A binder for the divalent-cation tolerance protein CutA from Tsuneonella faced a problem of mixed chemistry. The site was largely helical, with greasy side chains lying among small polar residues and acidic ones. Covering the greasy surface meant displacing water without leaving the polar groups beside it short of partners. Every structure and effect described here came from computer prediction rather than measurement.

The target sequence was: MSLGAPALIWTPVDTAENARNLAISIVGSGLAACANVIGPIESHFVWKGAMQRSEEYGVLIKLDARTLDAAVAMVEELHVYDVPVVIGWRADSAPPATLAFLAYGLD

The starting binder, a nanobody numbered sequentially along its chain, was: EVQLVESGGGLVQAGGSLRLFCAASGFTFKARPYAWLRQAPGKRREWVALITKRGKTYYADSVKDRFTISRDNAKNTVSLQMNSLKPEDTAIYFCARAGEEGIFLWGQGTQVTVSS

The predicted pose of the binder on its target:
């Protein structure tokens, strides 16, 4: 049986406090090894045909790919937005020590 | 104040079954995501199962096809049916409920011991 692969989740949220709470919750759930709160960030998007700009905070979650789908679902459920952007992906490469760290929180 | 109370734990022989229950003493009836976690002696707390507010379920690889999470919204309870139990399943099992702002609420836990 092969070792797990690295994976990441990105989701922006409205405040540093909400980003912190999300990061704490997802790591505390055992679904992710760690999370970074990044911000403030400047978000640009089109909504109902008009260009929008807002200040947000990003949460970058690092985890073993074996829990990726469950973690994405949990992040969506924990999120304060009604329709959050939550994107998860498998990473292509990580050194063995990083893979062990990501997998260790699952044991 | 909202509290979660787990029950149904106990001692069971390997291969046996147990059903855990989680009752939320809450005030607003509202579908919320629930999770089960467990902590074995000397190990970190690990996620076991998740049920979303819409009822979709997810399981850790170690329990998939043996455990089933389900929810009764009318009774504000969540359960975990555990079949084909193994000694490795020995742990304190915690029910967790997602809060309004990403904060998890945890119960005190219920002990499950699976003997060889």
């Amino acid at each position: 049986m092969s070792l797990g692969a690295p994976a990441l989740i990105w989701t922006p949220v409205d405040t540093a406090e909400n980003a912190r709470n999300l990061a704490i919750s997802i790591v505390g759930s055992g679904l992710a090894a760690c999370a970074n709160v990044i911000g403030p960030i400047e978000s640009h998007f089109v909504w109902k045909g008009a260009m929008q700009r807002s200040e947000e905070y990003g949460v970058l979650i690092k985890l073993d790919a074996r829990t990726l789908d469950a973690a994405v679902a949990m992040v969506e459920e924990l999120h304060v937005y009604d329709v959050p952007v939550v994107i998860g992906w498998r990473a292509d490469s990580a050194p063995p020590a990083t893979l062990a760290f990501l997998a260790y929180g699952l044991d | 104040e909202v509290q979660l109370v787990e029950s149904g734990g106990g001692l069971v022989q390997a291969g046996g079954s147990l059903r855990l229950f989680c009752a939320a003493s809450g005030f607003t009836f509202k579908a919320r995501p629930y999770a089960w976690l467990r902590q074995a002696p000397g190990k970190r707390r690990e996620w076991v199962a998740l049920i979303t507010k819409r009822g979709k379920t997810y399981y850790a690889d170690s329990v998939k096809d043996r455990f089933t999470i389900s929810r009764d919204n009318a009774k504000n309870t969540v359960s975990l049916q555990m079949n084909s139990l193994k000694p490795e399943d020995t742990a304190i099992y915690f029910c967790a409920r997602a809060g309004e702002e990403g904060i998890f609420l945890w119960g005190q836990g219920t002990q499950v011991t699976v003997s060889s």

In the starting model, the binder's CDR1 and CDR2 loops lay along the target helix bearing Asp69, Ala70, Ala73, Met74 and Glu77. CDR3 reached the target's Ser25, Ser29 and Met74, while framework residue Trp47 rested on its Leu31 and Ala70. Each mutant was made from the best design so far and compared with it, and all replacements were in the binder.

The first mutant carried p.Leu50Lys in CDR2, where leucine had packed against the target's Met74. With this replacement, predicted binding went down. No reliable docked arrangement emerged, so new contacts could not be assigned. Lysine probably suited the spot poorly because a methionine offers nothing to compensate a charge removed from water.

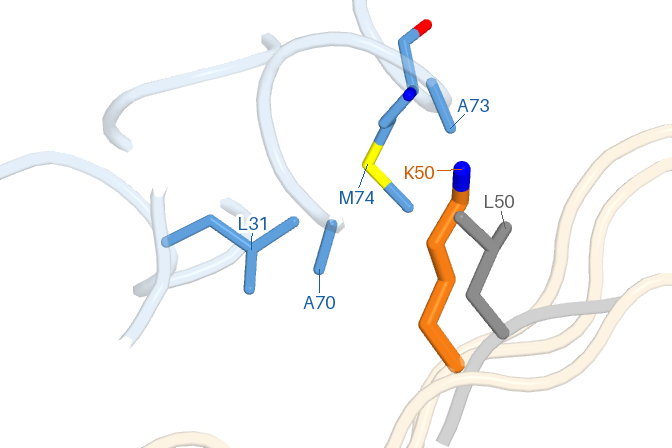
The p.Leu50Lys replacement near target Leu31, Ala70, Ala73 and Met74, with the old side chain in gray, the new one in orange and target residues in blue. These views use one predicted model apiece and draw its polar contacts as dashes; the description keeps to bonds found in a majority of the models.

The next mutant combined p.Leu50Ile with p.Gly102Gln in CDR3. Leu50 had touched the target's Met74, and Gly102 had made a backbone hydrogen bond to its Ser25. The pair hurt predicted binding, and the model could not place the mutant with confidence. Isoleucine branches closer to the backbone than leucine, and glutamine needs far more room than glycine, so either might have disturbed the fit.

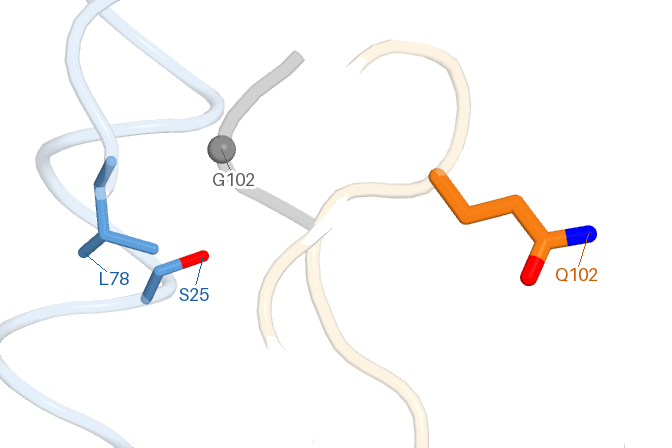
The p.Gly102Gln replacement near target Ser25 and Leu78, with the mutant laid onto the earlier design's pose.

In CDR2, p.Thr52Asn replaced a threonine that lay against the target's Glu77. The prediction flagged a possible loss of affinity. The docking became uncertain, leaving the cause open, though asparagine lacks the methyl group and compact branching that may have suited threonine here.

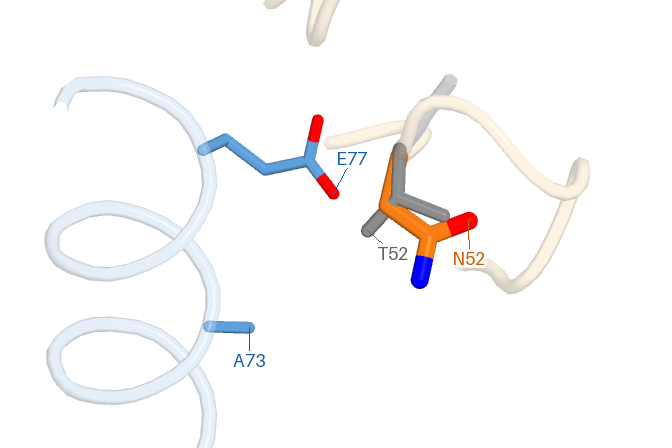
The p.Thr52Asn replacement near target Ala73 and Glu77, with the mutant laid onto the earlier design's pose.

Also in CDR2, p.Tyr58Pro exchanged a ring that had covered the target's Asp69, Ala70 and Ala73. When this was done, computed binding fell, and no dependable pose remained. Alanines leave a shallow surface on a helix, against which an aromatic ring can lie flat. Proline probably could not span it and may also have distorted the binder's backbone.

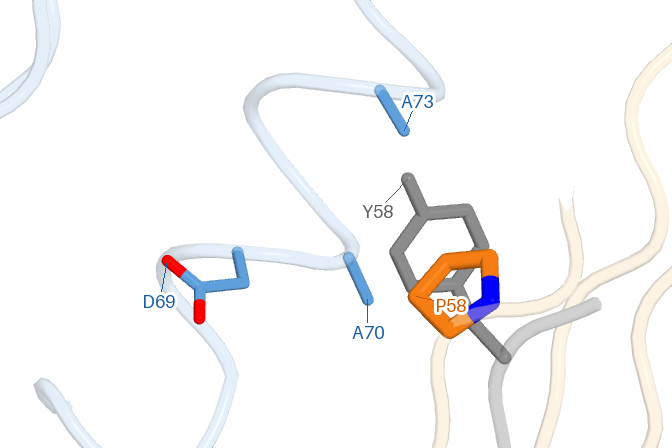
The p.Tyr58Pro replacement near target Asp69, Ala70 and Ala73.

The replacement p.Ile103Pro altered a CDR3 residue that had no consistent contact with the target. It was roughly neutral for predicted binding and was not kept. The proline only grazed the target's Ile24 and Ser25, while the binder's Glu101 gained a backbone hydrogen bond to target Asn21. A side chain so little engaged presumably had little to lose.

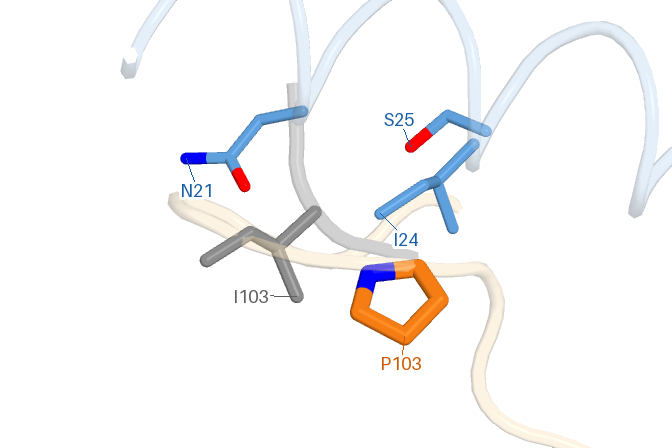
The p.Ile103Pro replacement near target Asn21, Ile24 and Ser25.

One position along, p.Phe104Leu replaced a ring that had rested on the target's Ser29 and Met74. The prediction pointed to a large gain in affinity, and this mutant became the best design so far. Leu104 packed against the target's Ser25, Ser29 and Leu78 and made a backbone hydrogen bond to Ser25. Elsewhere, binder Arg45 bonded to the backbone of target Gly28, Leu50 reached target Ala73, and Glu101 formed a backbone hydrogen bond to target Asn21. Leucine, smaller and more flexible than phenylalanine but still nonpolar, probably let CDR3 settle closer to the helices.

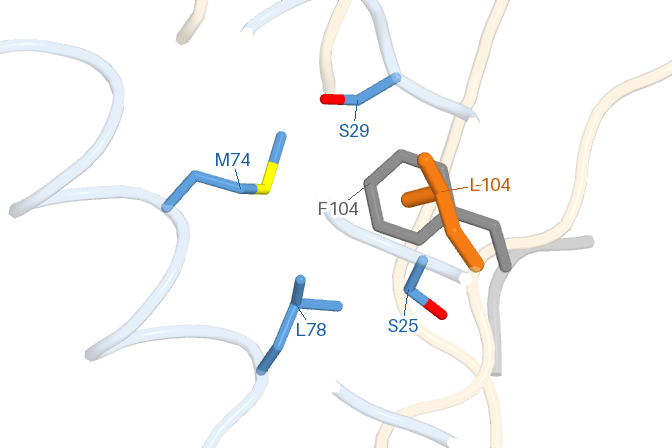
The p.Phe104Leu replacement near target Ser25, Ser29, Met74 and Leu78.

With Leu104 in place, p.Tyr58Trp enlarged the ring lying over the target's Asp69, Ala70 and Ala73. On this substitution, modelled binding dropped steeply, and the complex could no longer be placed reliably. Aromatic character alone was apparently insufficient, perhaps because the double ring was too wide or lacked tyrosine's hydroxyl group.

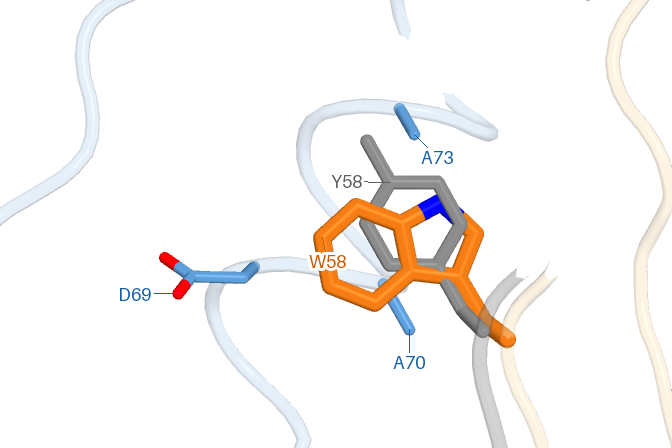
The p.Tyr58Trp replacement near target Asp69, Ala70 and Ala73.

Another mutant joined p.Leu50Ile to p.Leu104Glu. Leu50 had touched the target's Ala73 and Met74, while Leu104 had bonded to its Ser25 and packed on Ser25, Ser29 and Leu78. The combination badly hurt predicted binding and gave no trustworthy pose. A carboxylate pressed against Leu78 would be costly, but isoleucine at position 50 was never tested alone, so the blame could not be divided.

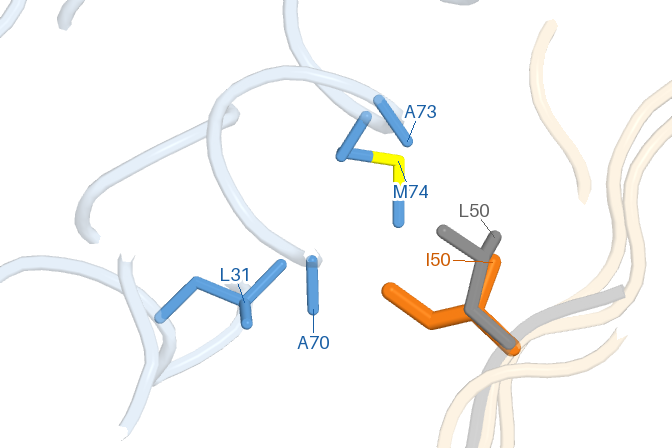
The p.Leu50Ile replacement near target Leu31, Ala70, Ala73 and Met74, with the mutant laid onto the earlier design's pose.

In CDR1, p.Pro33Arg replaced a proline that sat against the target's Glu77. The model warned of a large loss of affinity and found no convincing docked arrangement. Opposite charges might have paired, but that requires the right geometry, and arginine may have been too long and too polar for the space.

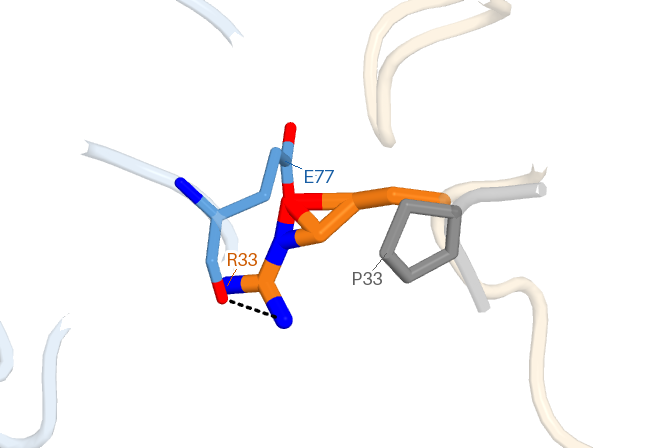
The p.Pro33Arg replacement near target Glu77.

The replacements p.Pro33Gln and p.Leu104Ile were then made together, altering the binder's contact with target Glu77 and its contacts with target Ser25, Ser29 and Leu78. With both present, predicted binding went far down, and the pose was unresolved. The polar amide at position 33, the shifted branch at position 104, or both could have been responsible.

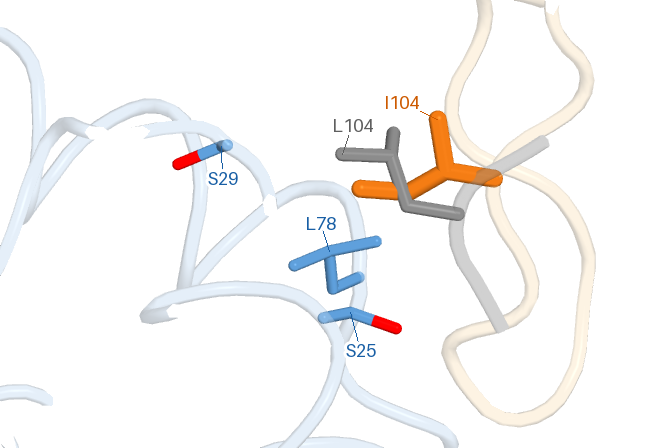
The p.Leu104Ile replacement near target Ser25, Ser29 and Leu78.

The single replacement p.Leu104Arg exchanged the leucine nestled among the target's Ser25, Ser29 and Leu78. It was very harmful to computed binding, and no firm placement survived. A long, charged side chain probably could neither fit the space nor find a counter-charge among those residues.

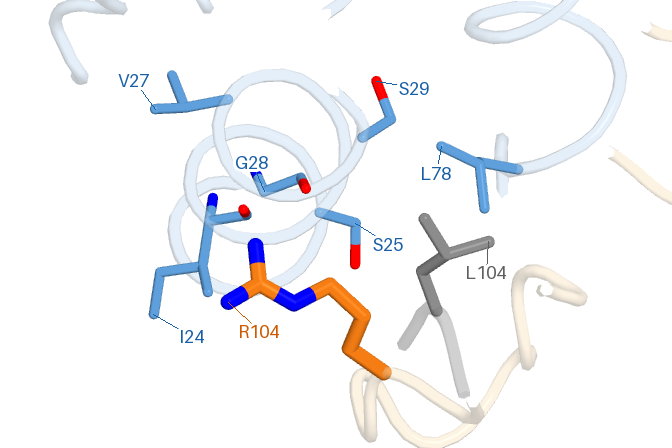
The p.Leu104Arg replacement near target Ile24, Ser25, Val27, Gly28, Ser29 and Leu78, with the mutant laid onto the earlier design's pose.

At the same position, p.Leu104Thr put a small hydroxyl-bearing residue where leucine had met the two target serines and Leu78. The prediction signalled a severe loss of affinity, again without a reliable pose. Threonine was probably too short and polar to cover Leu78. Taken with phenylalanine and arginine, it suggested that both size and nonpolar character mattered here.

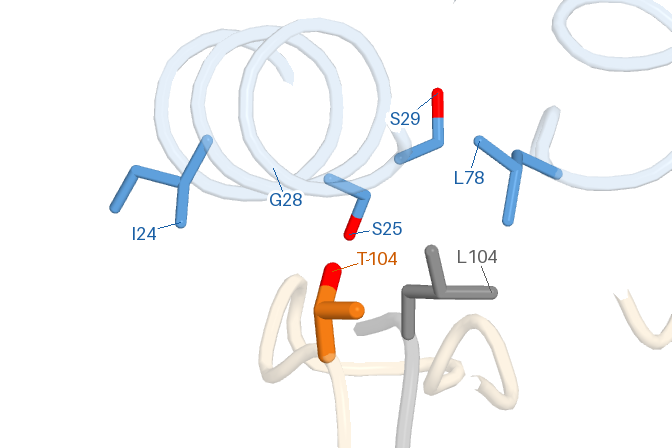
The p.Leu104Thr replacement near target Ile24, Ser25, Gly28, Ser29 and Leu78.

Back in CDR2, p.Tyr58Leu swapped the ring over the target's Asp69, Ala70 and Ala73 for an aliphatic side chain. When it was introduced, predicted binding declined. The mutant still docked, but Leu58 touched only Ala70. Tyrosine thus seemed to provide a reach and flat shape that proline, tryptophan and leucine each failed to match.

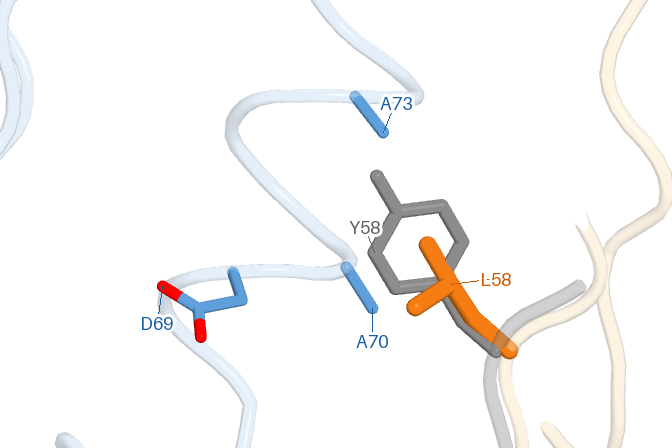
The p.Tyr58Leu replacement near target Asp69, Ala70 and Ala73.

The replacement p.Thr52Tyr placed a ring where the binder's threonine had touched target Glu77. This change greatly weakened modelled binding and left the docking in doubt. Since asparagine had also fared poorly, the position may have had little room for anything longer than threonine.

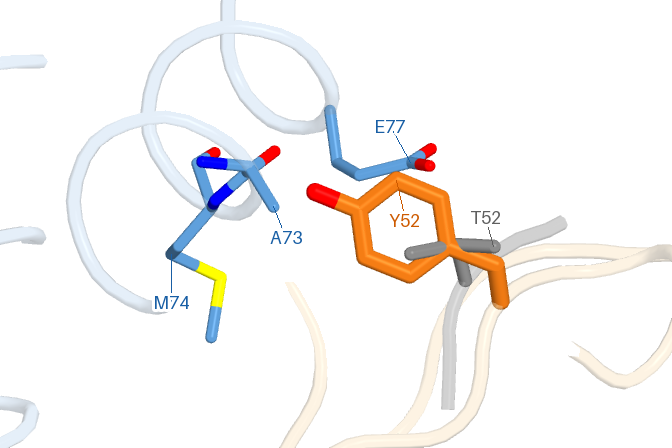
The p.Thr52Tyr replacement near target Ala73, Met74 and Glu77, with the mutant laid onto the earlier design's pose.

In CDR3, p.Gly102Ala was paired with p.Ile103Thr. Gly102 had made its backbone hydrogen bond to the target's Ser25, and Ile103 by then lay against target Asn21. The prediction indicated a gain in affinity, and both replacements were carried forward. Ala102 kept the hydrogen bond and added packing on the target's Asn21 and Leu22, while Thr103 still touched Asn21. Binder Trp47 reached target Gly30, although Arg45 lost its bond to target Gly28. A methyl group may have filled a gap too small for glutamine, and threonine may have suited the polar Asn21, but neither replacement was isolated.

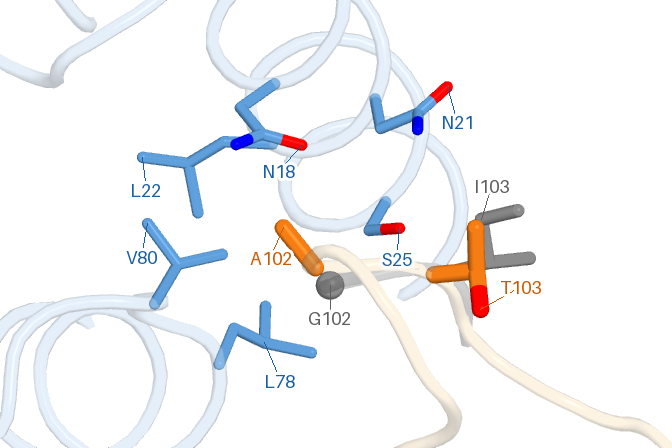
The p.Gly102Ala and p.Ile103Thr replacements near target Asn18, Asn21, Leu22, Ser25, Leu78 and Val80.

On that background, p.Pro33Leu replaced the CDR1 proline resting on the target's Glu77. With this replacement, predicted binding went up, and the mutant became the best design so far. Leu33 kept the contact with Glu77 and extended to target Met74. The binder's Leu104 also reached Met74 and Leu50 reached target Ala70, whereas Trp47 left target Gly30 and Thr52 left Glu77. Leucine probably succeeded by adding nonpolar surface over the methionine, a role for which arginine and glutamine were less suited.

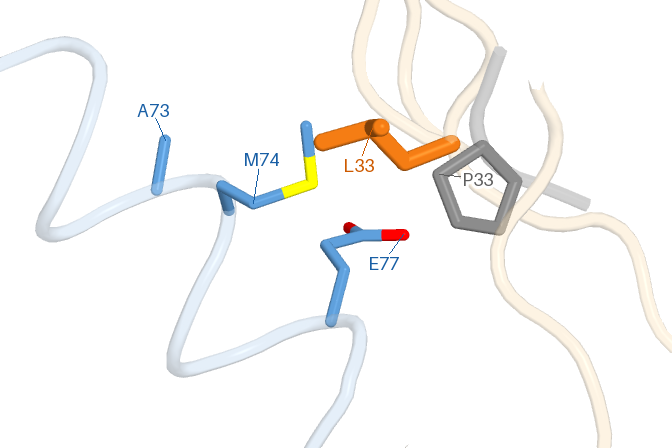
The p.Pro33Leu replacement near target Ala73, Met74 and Glu77.

The best design overall carried p.Pro33Leu, p.Gly102Ala, p.Ile103Thr and p.Phe104Leu. Its interface was modelled with confidence, and its predicted binding was far better than that of the starting nanobody.

Its sequence was: EVQLVESGGGLVQAGGSLRLFCAASGFTFKARLYAWLRQAPGKRREWVALITKRGKTYYADSVKDRFTISRDNAKNTVSLQMNSLKPEDTAIYFCARAGEEATLLWGQGTQVTVSS

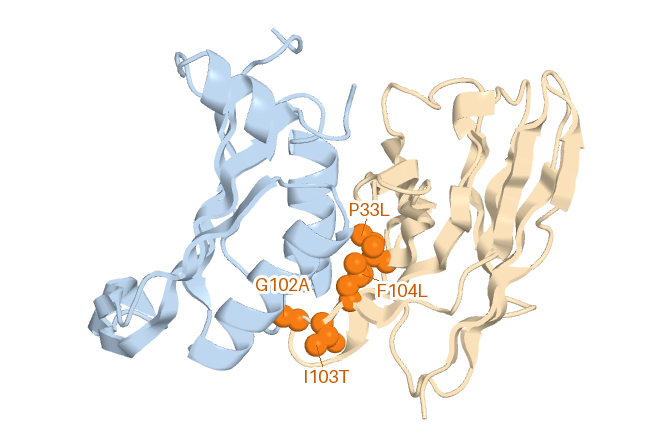
The whole final complex, with the target in pale blue, the binder in pale orange and the side chains that differ from the start as orange spheres.

The predictions favored a binder that surrounded the target's Met74 with leucines at positions 33, 50 and 104, the last also covering target Leu78 and Ser29. They preferred tyrosine at position 58, across target Asp69, Ala70 and Ala73, and a compact threonine at 52, even though its contact with Glu77 did not persist. In CDR3 they favored alanine at 102 together with threonine at 103, beside target Asn21. Backbone hydrogen bonds anchored binder residues 102 and 104 to target Ser25, Glu101 to Asn21, and Lys53 to Glu77. From the framework, Trp47 covered target Leu31, Thr67 and Ala70, and Arg45 was again bonded to target Gly28. The binder's Glu101 lay near the like charge of target Glu17, a possible liability that went untested.

The predictions disfavored positive charges at positions 33, 50 and 104, bulky or short polar residues at 104, longer side chains at 52, and every alternative tried at 58. On this site they rewarded closely fitted, mostly nonpolar side chains, with hydrogen bonding left largely to the backbone.